An arginine on one of the target's strands stood out at this site: the starting binder met it with a glutamate, an isoleucine and a phenylalanine at once. The target was small ribosomal subunit protein uS2 from Xanthomonas axonopodis pv. citri, and the binder was a three-helix minibinder of 74 residues. All structures and binding outcomes here were computed, and none was measured.

Target sequence: MPQVTMRQMLEAGVHFGHQTRYWNPKMAPYIFGARGKIHIINLEKTVPLFNDAMNFLSSVAQKRGTVLFLGTKRSARESIKEEAERCNMPFMTQRWLGGTLTNFRTVKQSVARLKELEAAETDGTFDKLVKHEVLGLRREREKLDASLGGIKEMNRLPDAIFVIDIGHEDIAIKEAKKLGIPVIAVVDTNYDPALVDYAIPGNDDAIRAVQLYARAAADAVLEGKAAAPNSASVREEEFSADAADEGKGRRAPAKKGDKKADAAE

Starting binder sequence: DDHERRVIRQFLGLFQDLVREVKEAGGDKKEEKRLVKRFKKKVKKLFDDNDPSKEAREFIIRLMYHYIRLLLSQ

Binder helices 1 and 3 supplied most of the interface, which ran from that arginine, target R35, across target I40 and F32 to target L10 and R7. Each design was made from, and compared with, the best so far, called the parent sequence.

## Design 1: E32Q and Q74A

Modelling E32Q with Q74A suggested essentially unchanged binding, so the parent sequence stayed. On helix 2, glutamine gave up E32's salt bridge to target R7. At the binder's C-terminus, alanine settled against target M6 and R7, which Q74 had only grazed. Either both changes were minor or they cancelled out.

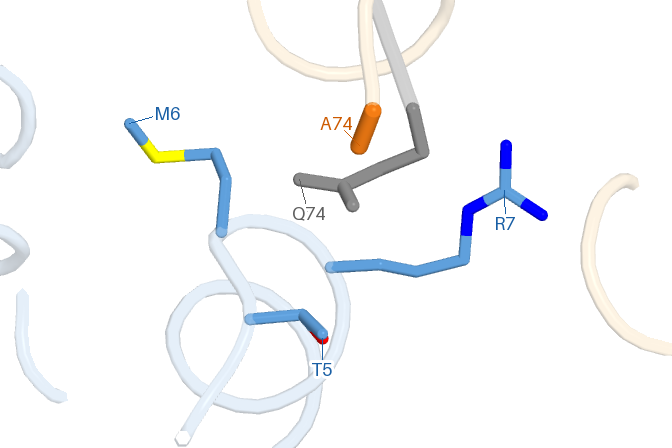
Q74A beside target T5, M6 and R7, with the old side chain gray, the new one orange and target residues blue. Only one of the repeated predictions is pictured each time, with dashes for its possible hydrogen bonds; the text counts only contacts that most of the models share.

## Design 2: E4D and F15Y

The predicted consequence of E4D with F15Y was greatly weakened binding. On helix 1, E4 had formed a salt bridge with target R35, and F15 had rested on target L10. The variant could not be placed reliably. Aspartate's shorter reach and a hydroxyl beside a leucine were both possible causes.

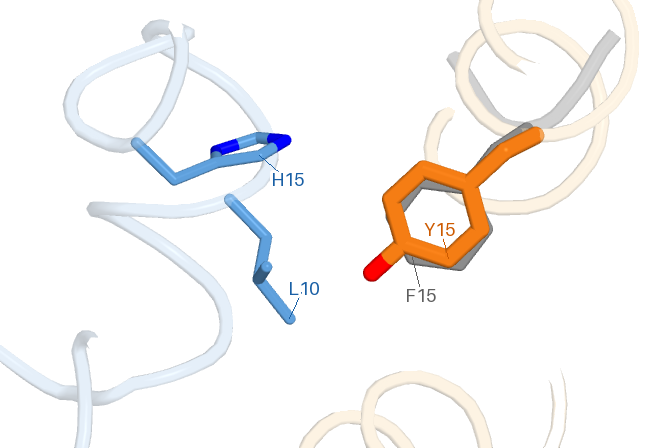
F15Y near target L10 and H15.

## Design 3: D1W and E4D

With D1W and E4D, affinity was expected to decrease. The binder's N-terminal D1 had only brushed target G36, whereas E4 had paired with target R35. No dependable binding geometry emerged. A second loss involving E4D cast suspicion on the shorter acid without isolating it.

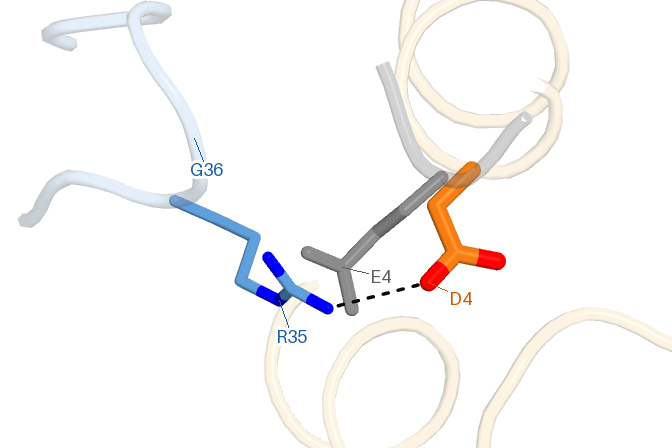
E4D near target R35 and G36.

## Design 4: E4I and F59Y

The computed effect of E4I with F59Y was strongly unfavorable for binding. Isoleucine could not replace E4's charge opposite target R35. Tyrosine added a hydroxyl to a helix 3 ring that had lain along target G33, A34 and R35. The new contacts were uncertain, and either mutation could have been responsible.

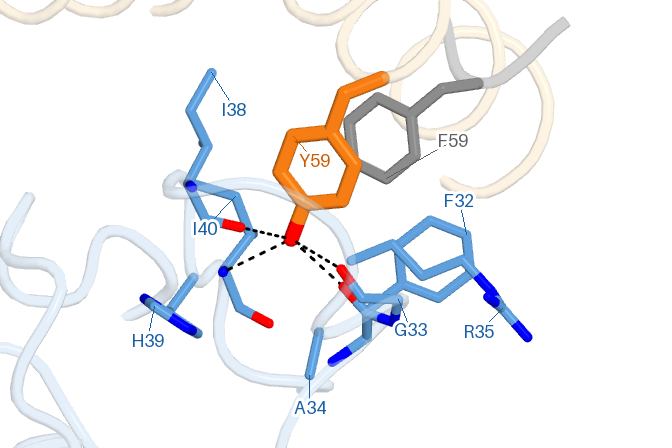
F59Y beside target F32 to R35 and I38 to I40.

## Design 5: L12F and L70P

The prediction for L12F with L70P was that binding went down. Binder L12 had nestled against target F16 and I40, and binder L70 against target M6 and E44. The variant's placement was unclear, but phenylalanine may have crowded its site, and proline, lacking a backbone amide hydrogen, may have disrupted helix 3.

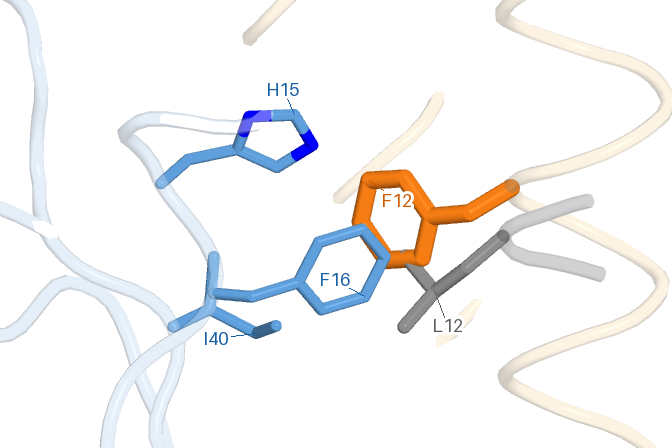
L12F among target H15, F16 and I40.

## Design 6: F59V and Q74M

The F59V and Q74M variant was predicted to be a far worse binder than the parent sequence. It had no trustworthy bound arrangement. Since binder Q74 had hardly engaged the target, a plausible explanation was that valine could not cover target G33 to R35 as the flat ring had.

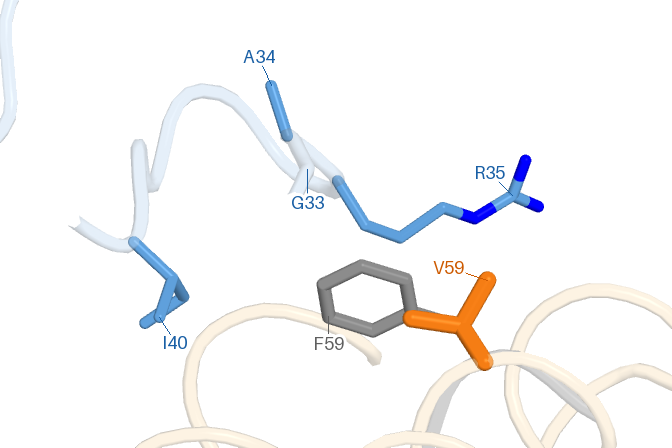
F59V, overlaid on the earlier design's pose, near target G33, A34, R35 and I40.

## Design 7: L63R and R69I

Modelling L63R with R69I suggested much poorer binding. On helix 3, L63 had sat against target F32 and I40, and R69 had formed a salt bridge with target E44. The new geometry was unresolved, but adding charge at a hydrophobic patch and removing it from an ion pair could each have hurt.

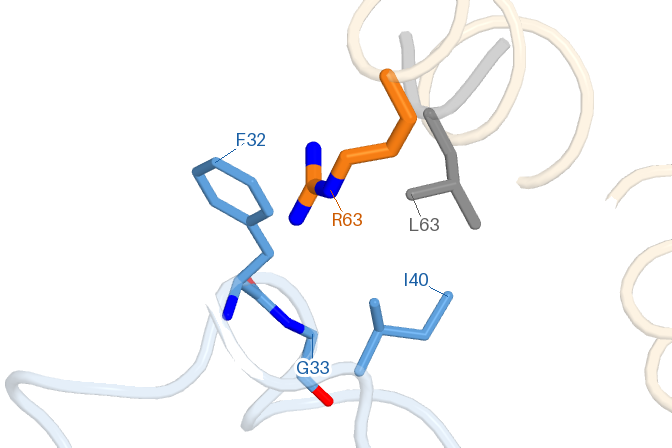
L63R facing target F32, G33 and I40.

## Design 8: R9M and Y67L

The predicted consequence of R9M with Y67L was greatly strengthened binding, and both entered the parent sequence. On helix 1, R9's hydrogen bond to target Q19 gave way to methionine packing against target Q19 and I38. On helix 3, Y67 had pressed on target H15 and I40, while leucine only skimmed target L10 and H15. A flexible nonpolar chain may have suited I38, or removing tyrosine may have eased the fit. The two contributions could not be separated.

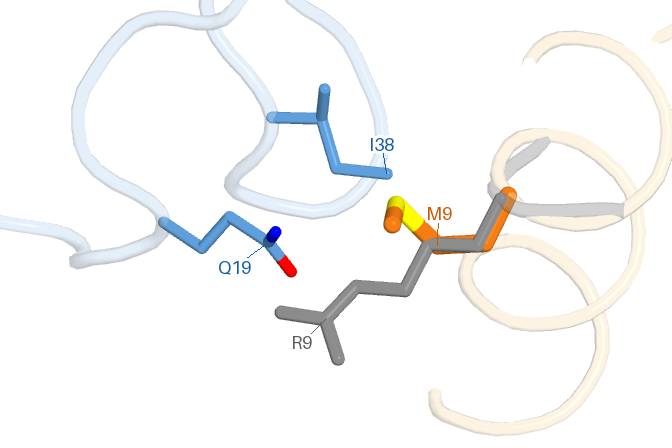
R9M beside target Q19 and I38.

## Design 9: E55R and L63R

With E55R and L63R, affinity was expected to fall sharply. Binder E55, on helix 3, had lightly touched target R35, so reversing its charge risked repulsion. The variant could not be positioned with confidence, but another loss with L63R fitted the idea that target F32 and I40 preferred a nonpolar partner.

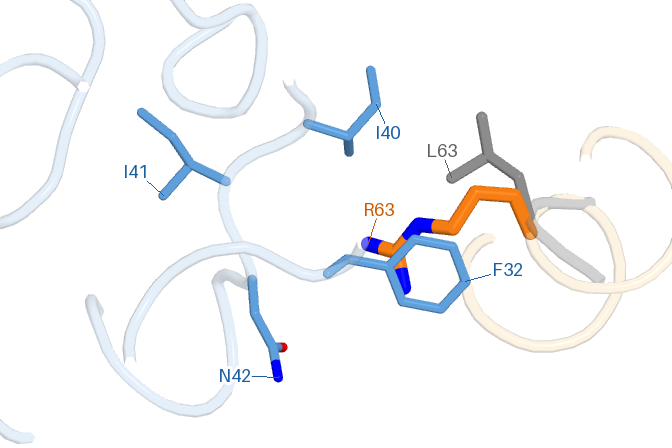
L63R, overlaid on the earlier design's pose, near target F32, I40, I41 and N42.

## Design 10: L67Y and L71F

The computed effect of L67Y with L71F was strongly unfavorable for binding. The restored tyrosine leaned on target L10 and H15. F71 kept leucine's backbone hydrogen bond to target R7 and its packing against R7 and L10. However, binder V19 lost its packing with target L10, as did binder K23 with target E11. The added rings may have nudged helix 1 away.

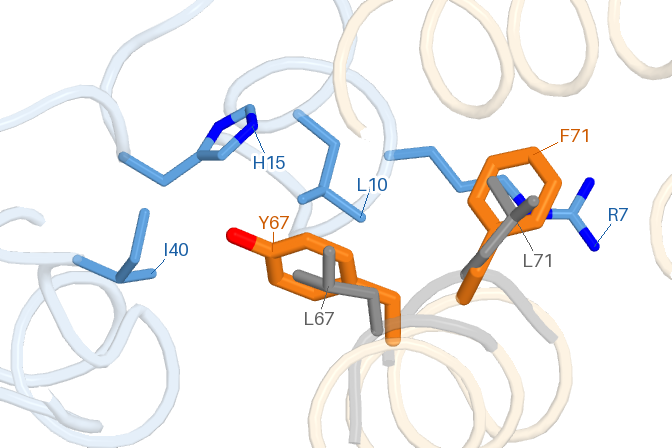
L71F and L67Y among target R7, L10, H15 and I40.

## Design 11: E32L and Q74H

The prediction for E32L with Q74H was that binding stayed about flat, and neither was kept. Leucine dropped the salt bridge to target R7, while histidine gained packing against target M6. Binder K29 also no longer sat near the like charge of R7, which may have offset the loss.

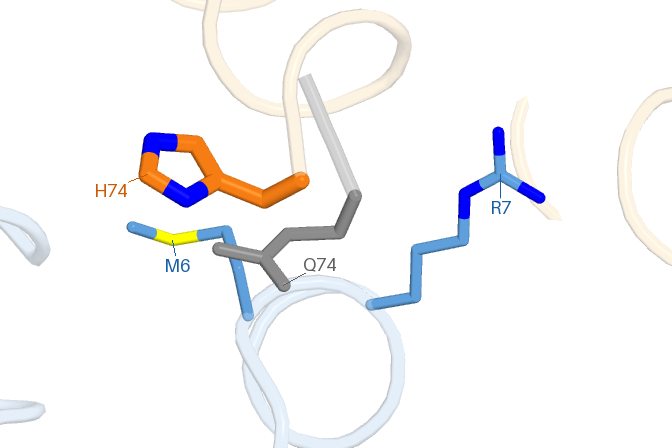
Q74H beside target M6 and R7.

## Design 12: E4R and L71Y

The E4R and L71Y variant was predicted to be a worse binder than the parent sequence. R4 still lay against target R35, but like charges replaced the salt bridge. Y71 added a hydrogen bond to target E11, yet binder F15 and V19 came off target L10, and binder Q16 lost its hydrogen bond to target H15. Repulsion, crowding or both may have outweighed the new bond.

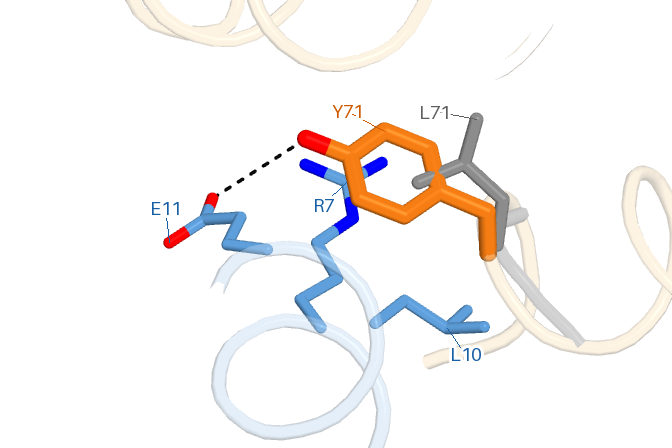
L71Y near target R7, L10 and E11.

## Design 13: R5E and L70M

Modelling R5E with L70M suggested little change in binding, so the parent sequence stood. On helix 1, E5 retained arginine's contact with target I38 and added packing with target K37 and a hydrogen bond to its backbone. M70 reached target L10 and L43 as well as M6 and E44. The extra contacts did not explain the level result.

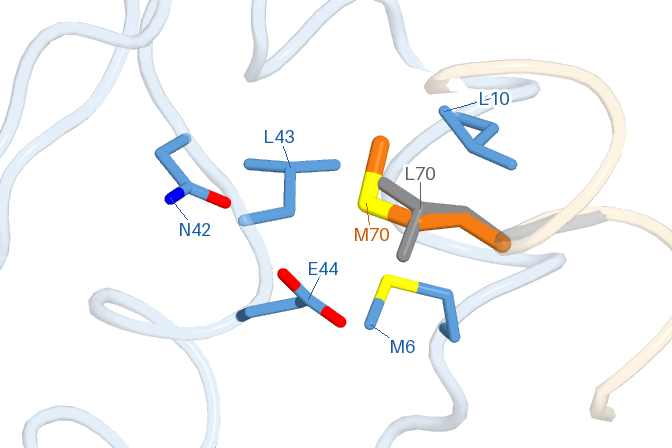
L70M among target M6, L10, N42, L43 and E44.

## Design 14: F59H and L67T

The predicted consequence of F59H with L67T was greatly weakened binding. Both side chains became more polar, one where F59 had covered target G33 to R35 and the other near target L10 and H15. Poorer hydrophobic packing was plausible, though the complex was too uncertain to show it.

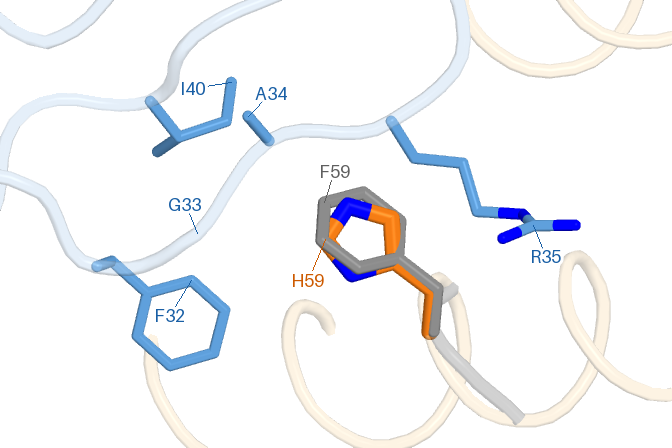
F59H, overlaid on the earlier design's pose, beside target F32 to R35 and I40.

## Design 15: R5N and H66W

With R5N and H66W, affinity was expected to increase, and both joined the parent sequence. N5 traded arginine's packing against target I38 for target K37, hydrogen bonding to its backbone. On helix 3, H66 had packed only against target F32, whereas tryptophan also covered target I40 and N42 and hydrogen bonded to target E44. A broad ring with an NH donor seemed suited to this mixed surface, although H66W was never tested alone. Binder L71 lost its packing with target R7.

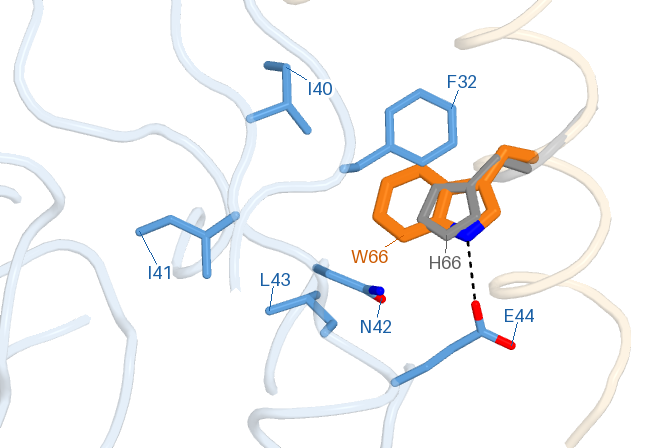
H66W beside target F32 and I40 to E44.

## Design 16: E4G and V19L

The computed effect of E4G with V19L was unfavorable for binding. Glycine forfeited the salt bridge to target R35, and L19 kept target L10 but lost target E11. Binder N5 and Q16 lost their hydrogen bonds to the target backbone, and binder K23 its packing with E11. New contacts from binder R62 and L71 apparently did not compensate for a looser helix 1.

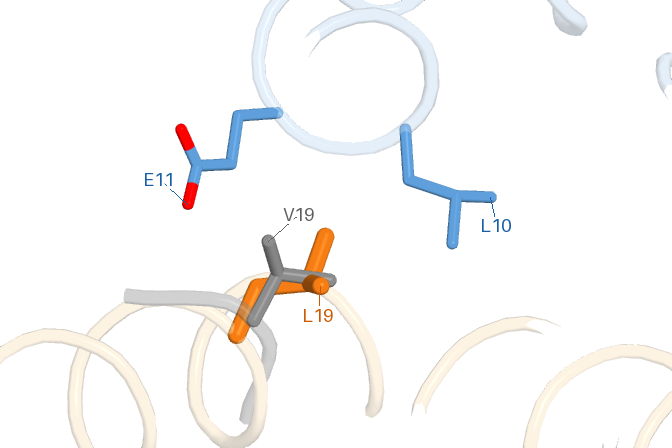
V19L near target L10 and E11.

## Design 17: F59Y and L71M

The prediction for F59Y with L71M was that binding went down. Y59 stayed on target G33 and R35 but lost A34. M71 preserved the backbone hydrogen bond to target R7, but neither it nor binder V19 still packed against target L10. Even conservative substitutions appeared to spoil the fit.

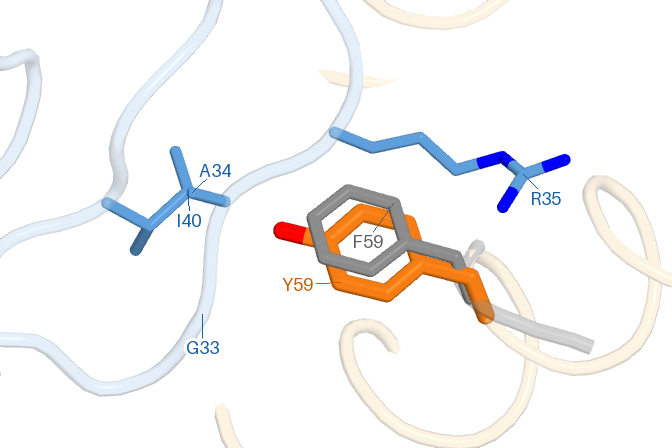
F59Y beside target G33, A34, R35 and I40.

## Design 18: R62I and L70I

The R62I and L70I variant was predicted to be a far worse binder than the parent sequence. I62 kept arginine's contact with target F32, while I70 held target M6 and exchanged target E44 for L10. These modest shifts did not explain so large a loss. Two beta-branched residues may have suited helix 3 poorly.

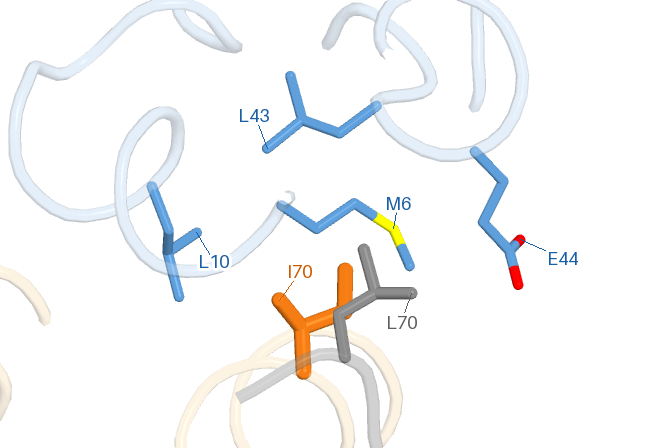
L70I among target M6, L10, L43 and E44.

## The resulting binder

The best sequence was design 15, carrying R5N, R9M, H66W and Y67L. It was predicted to bind far better than the starting binder, with a confidently modelled interface.

Final binder sequence: DDHENRVIMQFLGLFQDLVREVKEAGGDKKEEKRLVKRFKKKVKKLFDDNDPSKEAREFIIRLMYWLIRLLLSQ

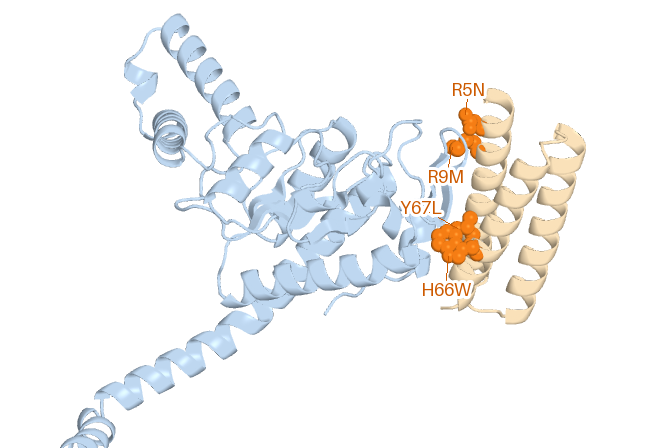
The whole final complex, with the target pale blue, the binder pale orange and side chains that differ from the start as orange spheres.

## What the predictions favored

Mutations came in pairs, so preferences at single positions remained inferences. The predictions favored a nonpolar binder core: I8 and M9 against target I38, L12 and L63 around target I40, and F15, V19 and L71 around target L10. They favored phenylalanine at binder position 59 along target G33 to R35, tryptophan at 66 over target F32 and I40, and leucine at 67. Position 70 accepted leucine or methionine.

Around this core, the favored binder kept glutamate at position 4 opposite target R35, and every design that replaced it had weaker predicted binding. Binder K23 and R69 paired with target E11 and E44, respectively, while binder N5 and Q16 hydrogen bonded to the target backbone. Binder positions 32 and 74 appeared more forgiving.

The predictions argued against arginine at binder position 63, replacements for F59, aromatic rings or methionine at 71, and proline or isoleucine at 70. They also disfavored designs that gained a local contact while loosening helix 1 from target L10.